Target, a bacterial nucleotidyltransferase family protein: MKLTREYVLEQLEQHAEELRAFGVTRIGLFGSVARGEASEDSDLDFVIELKEYTSDAFFDTAFFLEDLFGCKVDIGTIRSIRPELKDQILSEAVYAETI

Starting binder, a nanobody (VHH): DVQLVESGGGLVQAGGSLRLSCAASGFTFSSSAMYWGRQAPGKGREWVSGIDPGDGSTAYASSVKGRFTISRDNAKNTLYLQMNNLKPEDTALYYCVKRDESSWLSRPFGFRFGYWGQGTQVTVSS

Backbone model:
Amino acid sequence: MKLTREYVLEQLEQHAEELRAFGVTRIGLFGSVARGEASEDSDLDFVIELKEYTSDAFFDTAFFLEDLFGCKVDIGTIRSIRPELKDQILSEAVYAETI
Amino acid sequence: DVQLVESGGGLVQAGGSLRLSCAASGFTFSSSAMYWGRQAPGKGREWVSGIDPGDGSTAYASSVKGRFTISRDNAKNTLYLQMNNLKPEDTALYYCVKRDESSWLSRPFGFRFGYWGQGTQVTVSS
């Protein structure tokens, strides 16, 4: 099944309580799915912000998102973005509104 | 091709110990971050522990910290999880996980799912 930006954002909104429980304060979708250019083989690309940058907060979120969408998920914090790509990625990201 | 084969699971009484192994092949093990994950019956998968290549820095889920120890033997391409003071809530299928490289993330603060093993069952009786 091909994932759309709208479906992904809707799923994030529906699971906002779980994401907040992990400590997520913002989650943004970027990459081919966010641009409407996804194929059946596209990864989901997420940039997140956390209340506290702990291993539990990060990995609970990462494992949850892969289970939720059933596809490869590429997840990182703003700090983990390669510096040369940071402005491009952050300008492209579309954030879930209820987190 | 990447292969991850877990072993060492079994039935153990609460308070007991088990040592899990993961035999890895098909990639440069010594350069890869490796993780353990688990899935309890009727629940989603959760992270357990991770170990970086290079300096071997480790991280643990708060639920297992102090009881579990992750380690690796690069000469044998093997990942280990020593599990002590096991509790019934540790009952799960335990998976070895290899992280993939990402085109936009720098280590160590990013995660991209790669390959999962088939898992080894750990059952802790009360």
């Amino acid at each position: 099944m091909k994932l759309t930006r709208e479906y992904v954002l809707e799923q994030l909104e529906q699971h906002a309580e779980e994401l907040r429980a992990f400590g997520v304060t913002r989650i943004g979708l970027f990459g081919s799915v966010a641009r409407g250019e996804a194929s059946e083989d596209s990864d989901l690309d997420f940039v997140i912000e956390l209340k506290e940058y702990t291993s539990d907060a990060f990995f609970d979120t990462a494992f949850f998102l892969e289970d939720l969408f059933g596809c490869k998920v590429d997840i990182g914090t703003i700090r983990s973005i390669r510096p040369e790509l940071k402005d491009q990625i952050l300008s492209e990201a579309v954030y879930a509104e209820t987190i | 091709d990447v292969q991850l084969v877990e072993s060492g699971g079994g039935l153990v009484q609460a308070g007991g110990s088990l040592r899990l192994s993961c035999a890895a092949s098909g990639f440069t093990f010594s350069s890869s971050a490796m993780y353990w994950g688990r899935q309890a019956p009727g629940k989603g998968r959760e992270w357990v522990s991770g170990i970086d290549p290079g300096d071997g820095s480790t991280a643990y889920a708060s639920s297992v910290k102090g009881r579990f120890t992750i380690s690796r033997d690069n000469a044998k391409n093997t990942l280990y999880l020593q599990m002590n003071n096991l509790k019934p809530e540790d009952t799960a299928l335990y998976y070895c996980v290899k992280r993939d490289e990402s085109s936009w993330l720098s280590r160590p603060f990013g995660f991209r799912f790669g390959y999962w093993g088939q898992g080894t069952q750990v059952t802790v009786s009360s």

The site combines a helix bearing target F58, F59 and F63, a strand running through target V73, D74 and I75, and a stretch around target S80 and R82. The nanobody's framework lies against the helix, while its CDR3 loop reaches all three parts. Numbering is sequential along each chain and follows no antibody scheme; residues numbered 100 or above always belong to the binder.

All structures and outcomes here are computed predictions, with no binding measurements behind them. Each round modifies the reference, the best design so far, and substitutions are kept only when the variant ranks higher.

## Round 1

Problem: In CDR3, G110 grazes target F58, I75, G76 and S80, while F113 rests on target A62, F63 and E66. What do G110->Y and F113->S do together?

Solution: The variant ranks lower. S113 hydrogen-bonds to target E66 and the V73 backbone, but Y110 makes only glancing contacts, and binder W47 loses target D56. The tyrosine may add bulk without finding a pocket.

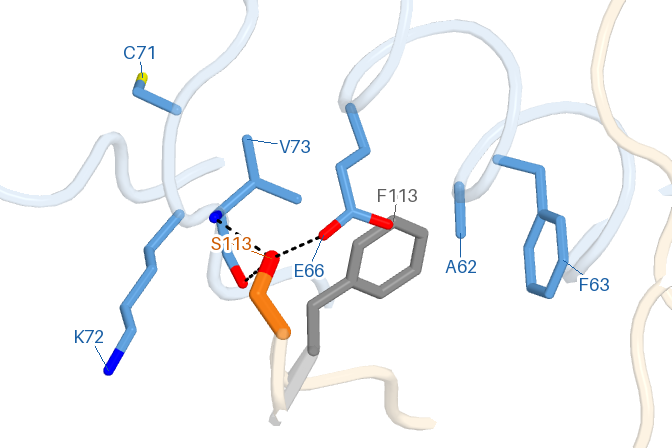
F113->S near target F63, E66 and V73, with the old side chain gray, the new one orange and target residues blue. The close-ups each come from a single predicted structure, whose polar contacts are dashed; only those that persist from model to model count as bonds in the text.

## Round 2

Problem: F111 lies against target F58 and F59 and pairs its backbone with target I75. How does F111->A fare alongside G110->D?

Solution: Predicted affinity decreases. D110 hydrogen-bonds to target S80, but F109 loses its bond there, and A111 keeps only target F58. A methyl group probably covers too little of this aromatic patch.

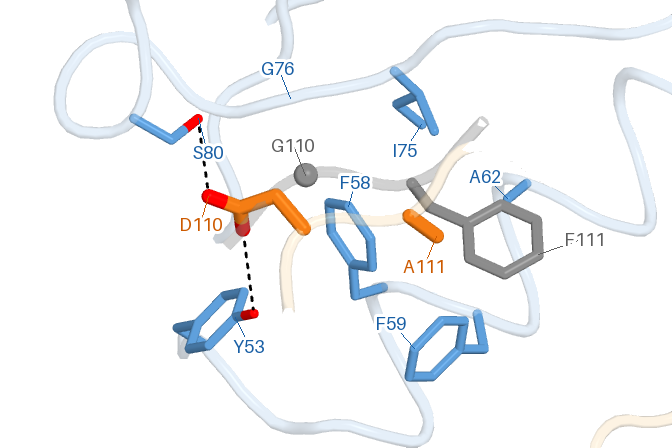
F111->A and G110->D beside target F58, F59, I75 and S80.

## Round 3

Problem: F111->K puts a long, charged side chain against the same two target phenylalanines. What follows?

Solution: This design ranks lower. K111 reaches both rings, but its backbone bond to target I75 is gone. Holding a charge beside a hydrophobic surface is likely costly.

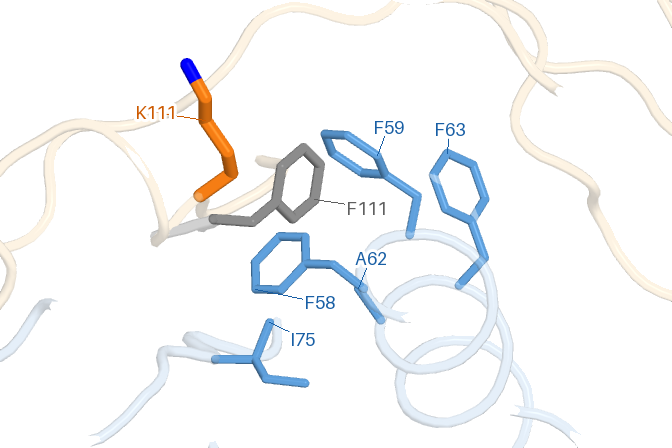
F111->K beside target F58, F59 and I75.

## Round 4

Problem: In CDR3, S102 hydrogen-bonds to target D74 and, through its backbone, to target R82. What happens with S102->R, plus G110->V at the lightly engaged glycine?

Solution: The pair ranks below the reference. R102 finds no stable partner, and V110 only brushes target F58 and I75. Although arginine complements aspartate in charge, it may be too long to fit where serine does.

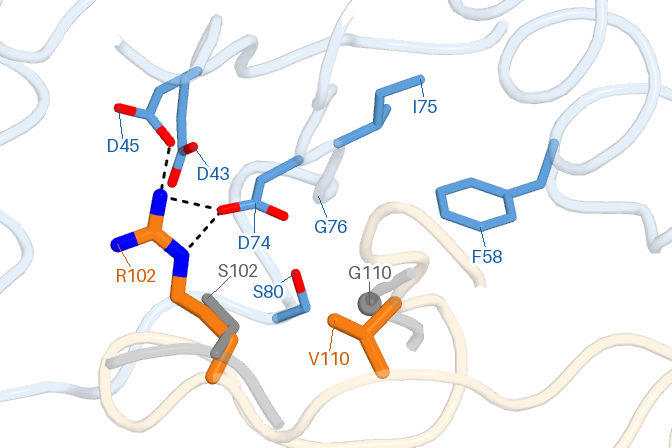
G110->V and S102->R near target F58, D74 and I75.

## Round 5

Problem: R112 forms a salt bridge with target D43 and leans on target D74. How does R112->G rank when the small G110 also changes, by G110->I?

Solution: It ranks lower. I110 contacts target F58, but the salt bridge disappears, as do binder backbone bonds to target I75, S80 and R82. Moving the flexible glycine may unsettle the loop.

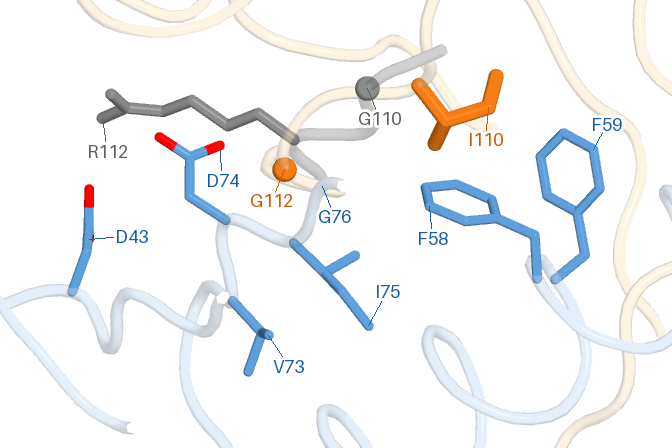
G110->I and R112->G near target D43, F58 and D74.

## Round 6

Problem: F113->N replaces the ring on target A62, F63 and E66 with an amide. Which way does the prediction move?

Solution: Predicted affinity decreases. N113 hydrogen-bonds to target E66, while F111 takes over target A62 and F63. The new bond apparently does not repay the loss of the ring.

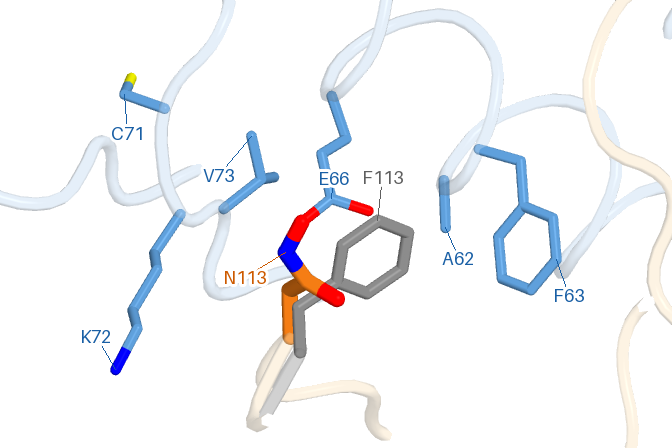
F113->N beside target A62, F63 and E66.

## Round 7

Problem: The backbone of F109 hydrogen-bonds to target S80. What comes of adding a hydroxyl with F109->Y?

Solution: The ranking is essentially unchanged, so the reference stays. Y109 only skims target S80. In the binder's framework, W47 gains contact with target D60 and R45 loses a backbone bond to target D67, changes that may roughly cancel.

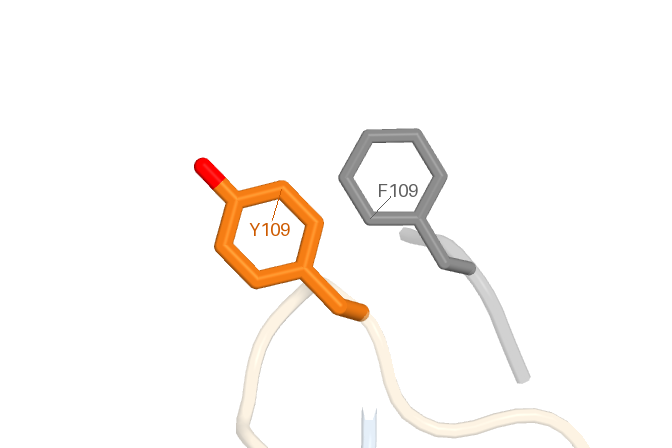
F109->Y, with the old binder laid onto the new pose and no target residue near enough to draw.

## Round 8

Problem: What does F113->S do alone, removing the ring from target A62, F63 and E66?

Solution: Predicted affinity holds about level, and F113 stays. Serine bonds to target E66, as asparagine does, but also to the backbone of target V73, which may compensate for the ring. This points to G110->Y as the liability in round 1.

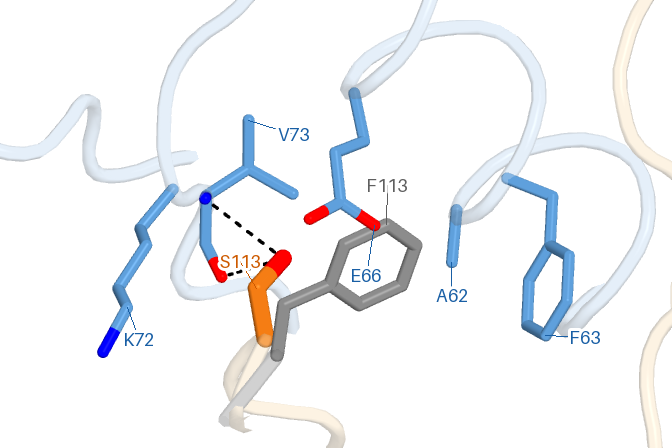
F113->S beside target E66, K72 and V73.

## Round 9

Problem: G110 has only light contact with target F58, I75, G76 and S80. What is the effect of G110->D by itself?

Solution: The design ranks lower. D110 merely grazes target S80, and binder R45 loses its backbone bond to target D67. With tyrosine, valine and isoleucine also appearing in lower-ranked variants, this position may need glycine's small size or backbone freedom.

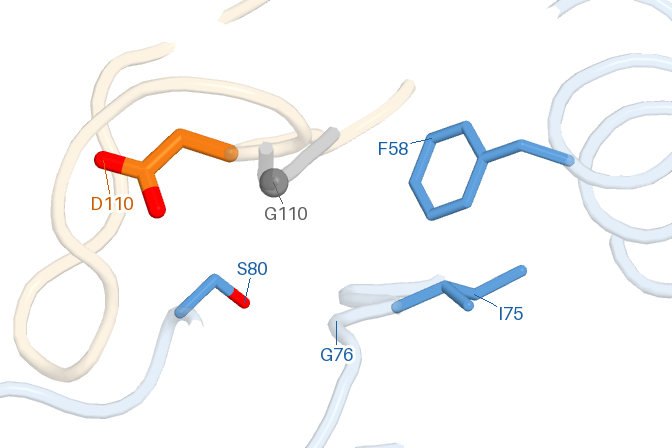
G110->D near target F58, I75, G76 and S80.

## Round 10

Problem: R112->T shortens the residue bridging to target D43, and F113->S again takes the ring off the target helix. How does the combination fare?

Solution: Predicted affinity decreases. S113 bonds to target E66 and V73, while T112 touches target D74 but forms no salt bridge. Since F113->S alone is about neutral, losing arginine is the likely cause.

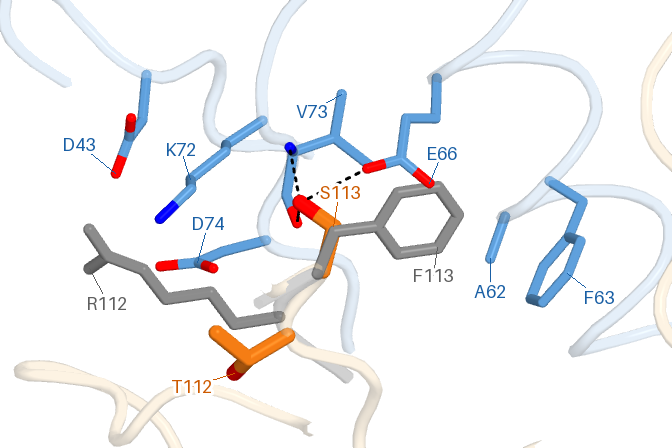
F113->S and R112->T near target D43, E66, V73 and D74.

## Round 11

Problem: S103, in CDR3, holds target R82 through a backbone hydrogen bond. What does S103->I bring?

Solution: Predicted affinity increases, and this variant becomes the reference. I103 keeps the bond and settles against target F30, so added hydrophobic contact probably explains the gain.

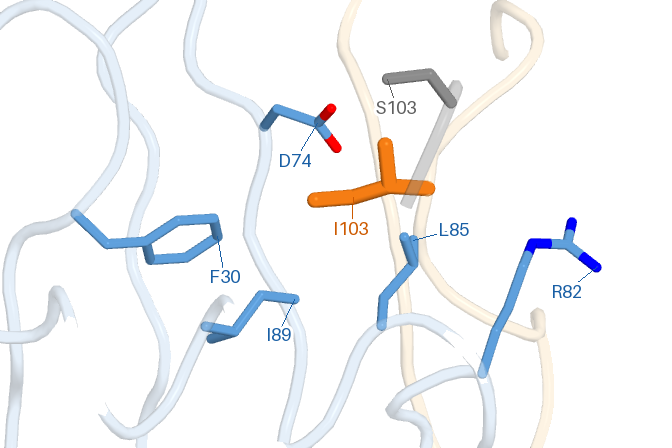
S103->I near target F30, R82 and L85.

## Round 12

Problem: D100 forms a salt bridge with target K72. F113, still on the helix, now also pairs backbones with target V73. What follows from D100->G and F113->W?

Solution: The variant ranks lower. G100 has no lasting contact, and W113 lies on target E66, K72 and V73, leaving A62 and F63. Either the missing charge pair or the larger ring could be responsible.

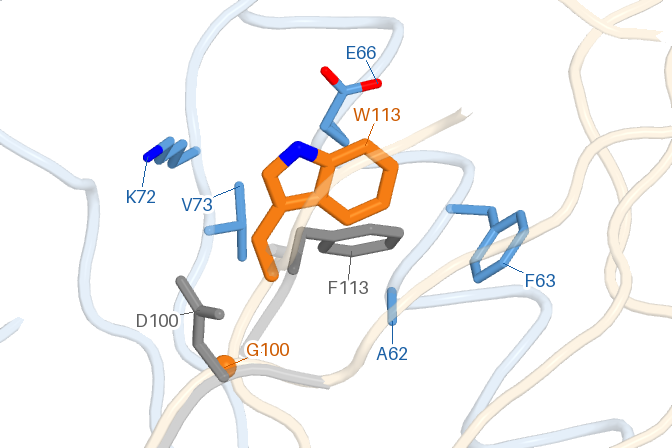
F113->W and D100->G near target F63, E66, K72 and V73.

## Round 13

Problem: R107, in CDR3, only brushes target R79 and S80. Does R107->N matter?

Solution: Yes, predicted affinity decreases. N107 makes no persistent contact, while W104 and framework W116 each gain an interaction. The contacts do not explain this result.

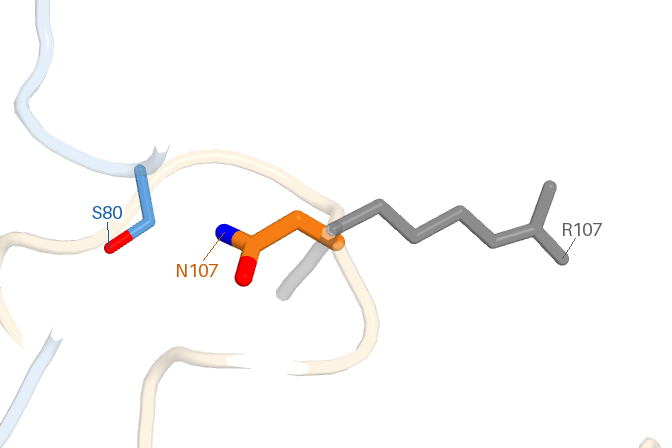
R107->N near target S80.

## Round 14

Problem: D100 pairs with target K72, and S102 bonds to target D74 and R82. Where do D100->G and S102->N leave the design?

Solution: It ranks far lower. The salt bridge and both hydrogen bonds vanish, with N102 just grazing target R82. Losing neighbouring polar anchors together plausibly loosens the loop.

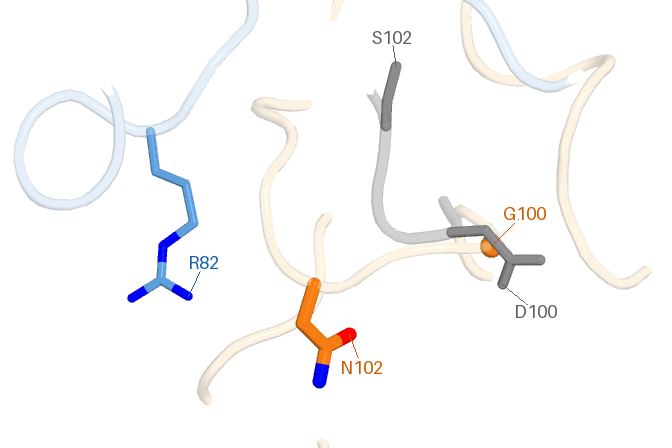
S102->N and D100->G near target R82, with the old binder laid onto the new pose.

## Round 15

Problem: Binder A59, in CDR2, skims target S55. W104 nestles among target F30, F46, V47, I75, G76 and I81 and bonds to target D74. What do A59->F and W104->L do?

Solution: Predicted affinity decreases. The pose shifts, bringing P108 onto target F30 and I89 and leaving L104 without a steady partner. Binder F59 still only skims target S55. Leucine probably cannot fill the tryptophan's pocket, and its side chain offers no hydrogen bond.

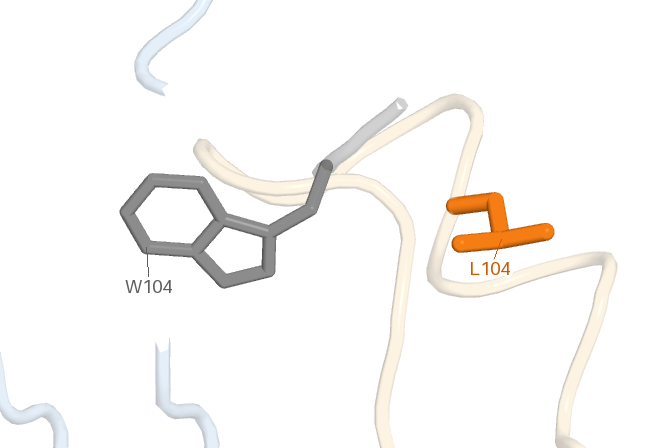
W104->L, with the old binder laid onto the new pose and no target residue near enough to draw.

## Round 16

Problem: W104->N puts an amide in that pocket, while F113->Y adds a hydroxyl to the ring on target A62, F63 and E66. What is the result?

Solution: Predicted affinity decreases sharply. The binder cannot be placed reliably, so no contacts can be read. Loss of the tryptophan is the likelier cause, though the substitutions are not tested separately.

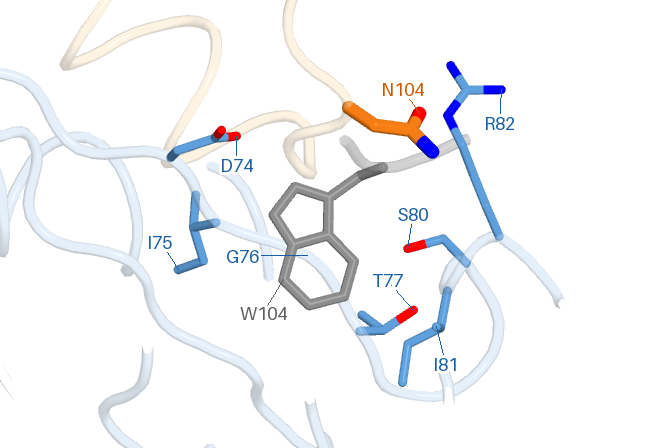
W104->N near target D74, I75 and I81, with the variant laid onto the earlier design's pose.

## Round 17

Problem: S102 bonds to target D74 and R82, and F111 covers target F58 and F59. How do S102->T and F111->L compare?

Solution: The variant ranks higher, and both substitutions enter the reference. T102 keeps the bond to target D74, though not to R82. L111 retains both phenylalanine contacts and the backbone bond to target I75, and W116 gains a bond to target E66. Similar chemistry in a different shape may fit better, but neither substitution can be credited alone.

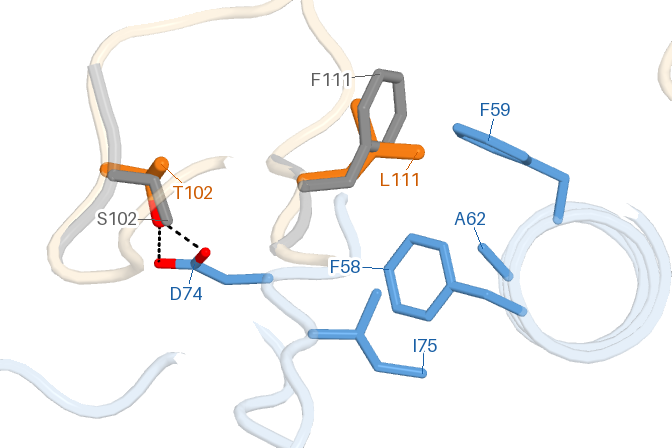
F111->L and S102->T near target F58, F59, D74 and I75.

## Round 18

Problem: I103 touches target F30 and L85 and bonds to R82. L105 rests on target S80 and R82, pairing backbones with S80. What happens with the reversal I103->S plus L105->H?

Solution: Predicted affinity increases, making this the reference. S103 keeps only the backbone bond. H105 hydrogen-bonds to target D74 and the I75 backbone, while W104 and S106 gain backbone bonds to target R82 and S80, respectively. This polar network may outweigh the lost isoleucine contacts, although each substitution's share is unknown.

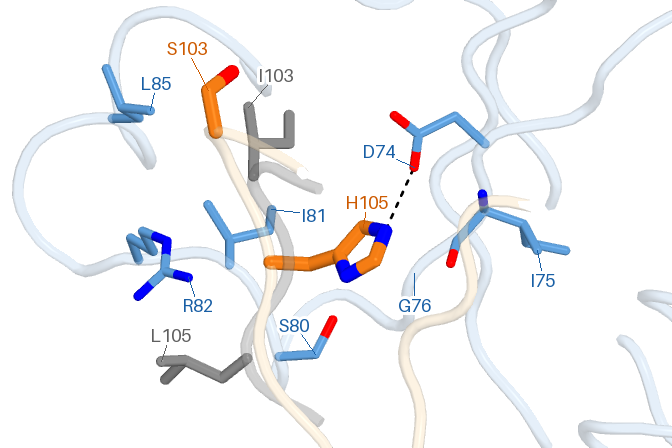
L105->H and I103->S near target D74, I75, S80 and R82.

## Round 19

Problem: S103 bonds to target R82, and F113 lies against target A62, F63, E66 and V73. How do S103->L and F113->E fare?

Solution: The design ranks far lower, and no dependable pose emerges. Glutamate may be repelled by target E66, though a contribution from the leucine cannot be excluded.

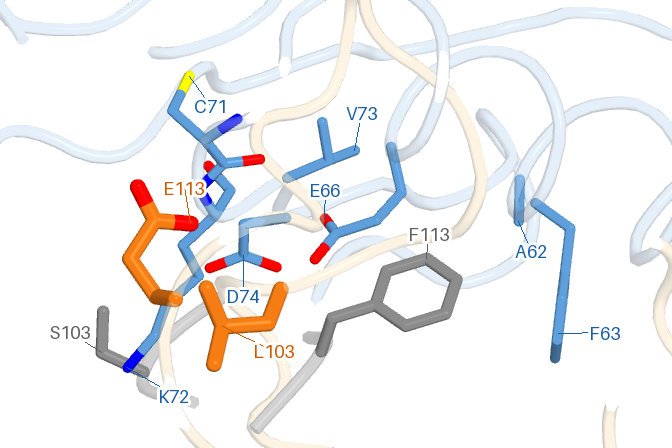
F113->E and S103->L, with the variant laid onto the earlier design's pose, showing target F63, E66 and V73.

## What this target wants

The best design comes from round 18 and ranks far higher than the start, with a confidently predicted interface. It carries S102->T, L105->H and F111->L.

Final sequence: DVQLVESGGGLVQAGGSLRLSCAASGFTFSSSAMYWGRQAPGKGREWVSGIDPGDGSTAYASSVKGRFTISRDNAKNTLYLQMNNLKPEDTALYYCVKRDETSWHSRPFGLRFGYWGQGTQVTVSS

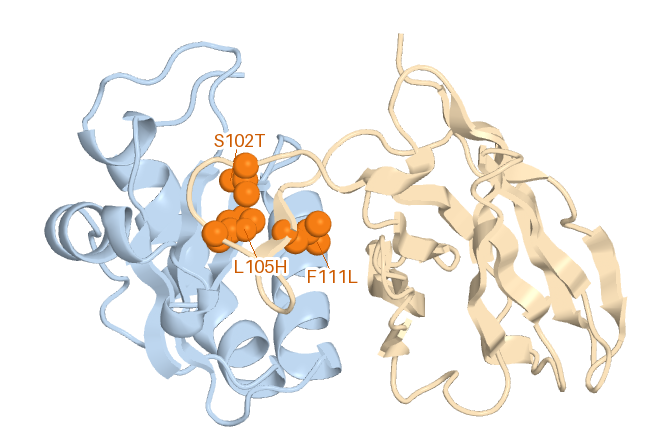
The final complex, with the target pale blue, the binder pale orange and the side chains changed by S102->T, L105->H and F111->L as orange spheres.

The predictions favor hydrophobic cover for target F58, F59 and F63, supplied by binder Y35, W47, F109, L111, F113 and W116, and a tryptophan at binder position 104 beside target F30 and I81. They favor hydrogen-bond donors around target D74, namely T102, W104 and H105, along with backbone pairing to target V73, I75, T77, S80 and R82. Binder R45, D100 and R112 add salt bridges to target D67, K72 and D43, respectively.

Tyrosine at 109 and serine at 113 appear tolerated, and position 103 can take isoleucine or serine, possibly depending on its neighbours. The predictions disfavor replacing G110, as well as lysine at 111 and asparagine at 107 or 113. On the less direct evidence of paired substitutions, they also argue against removing W104, breaking the D100 or R112 salt bridges, giving up the small hydroxyl side chain at 102, or placing a negative charge beside target E66.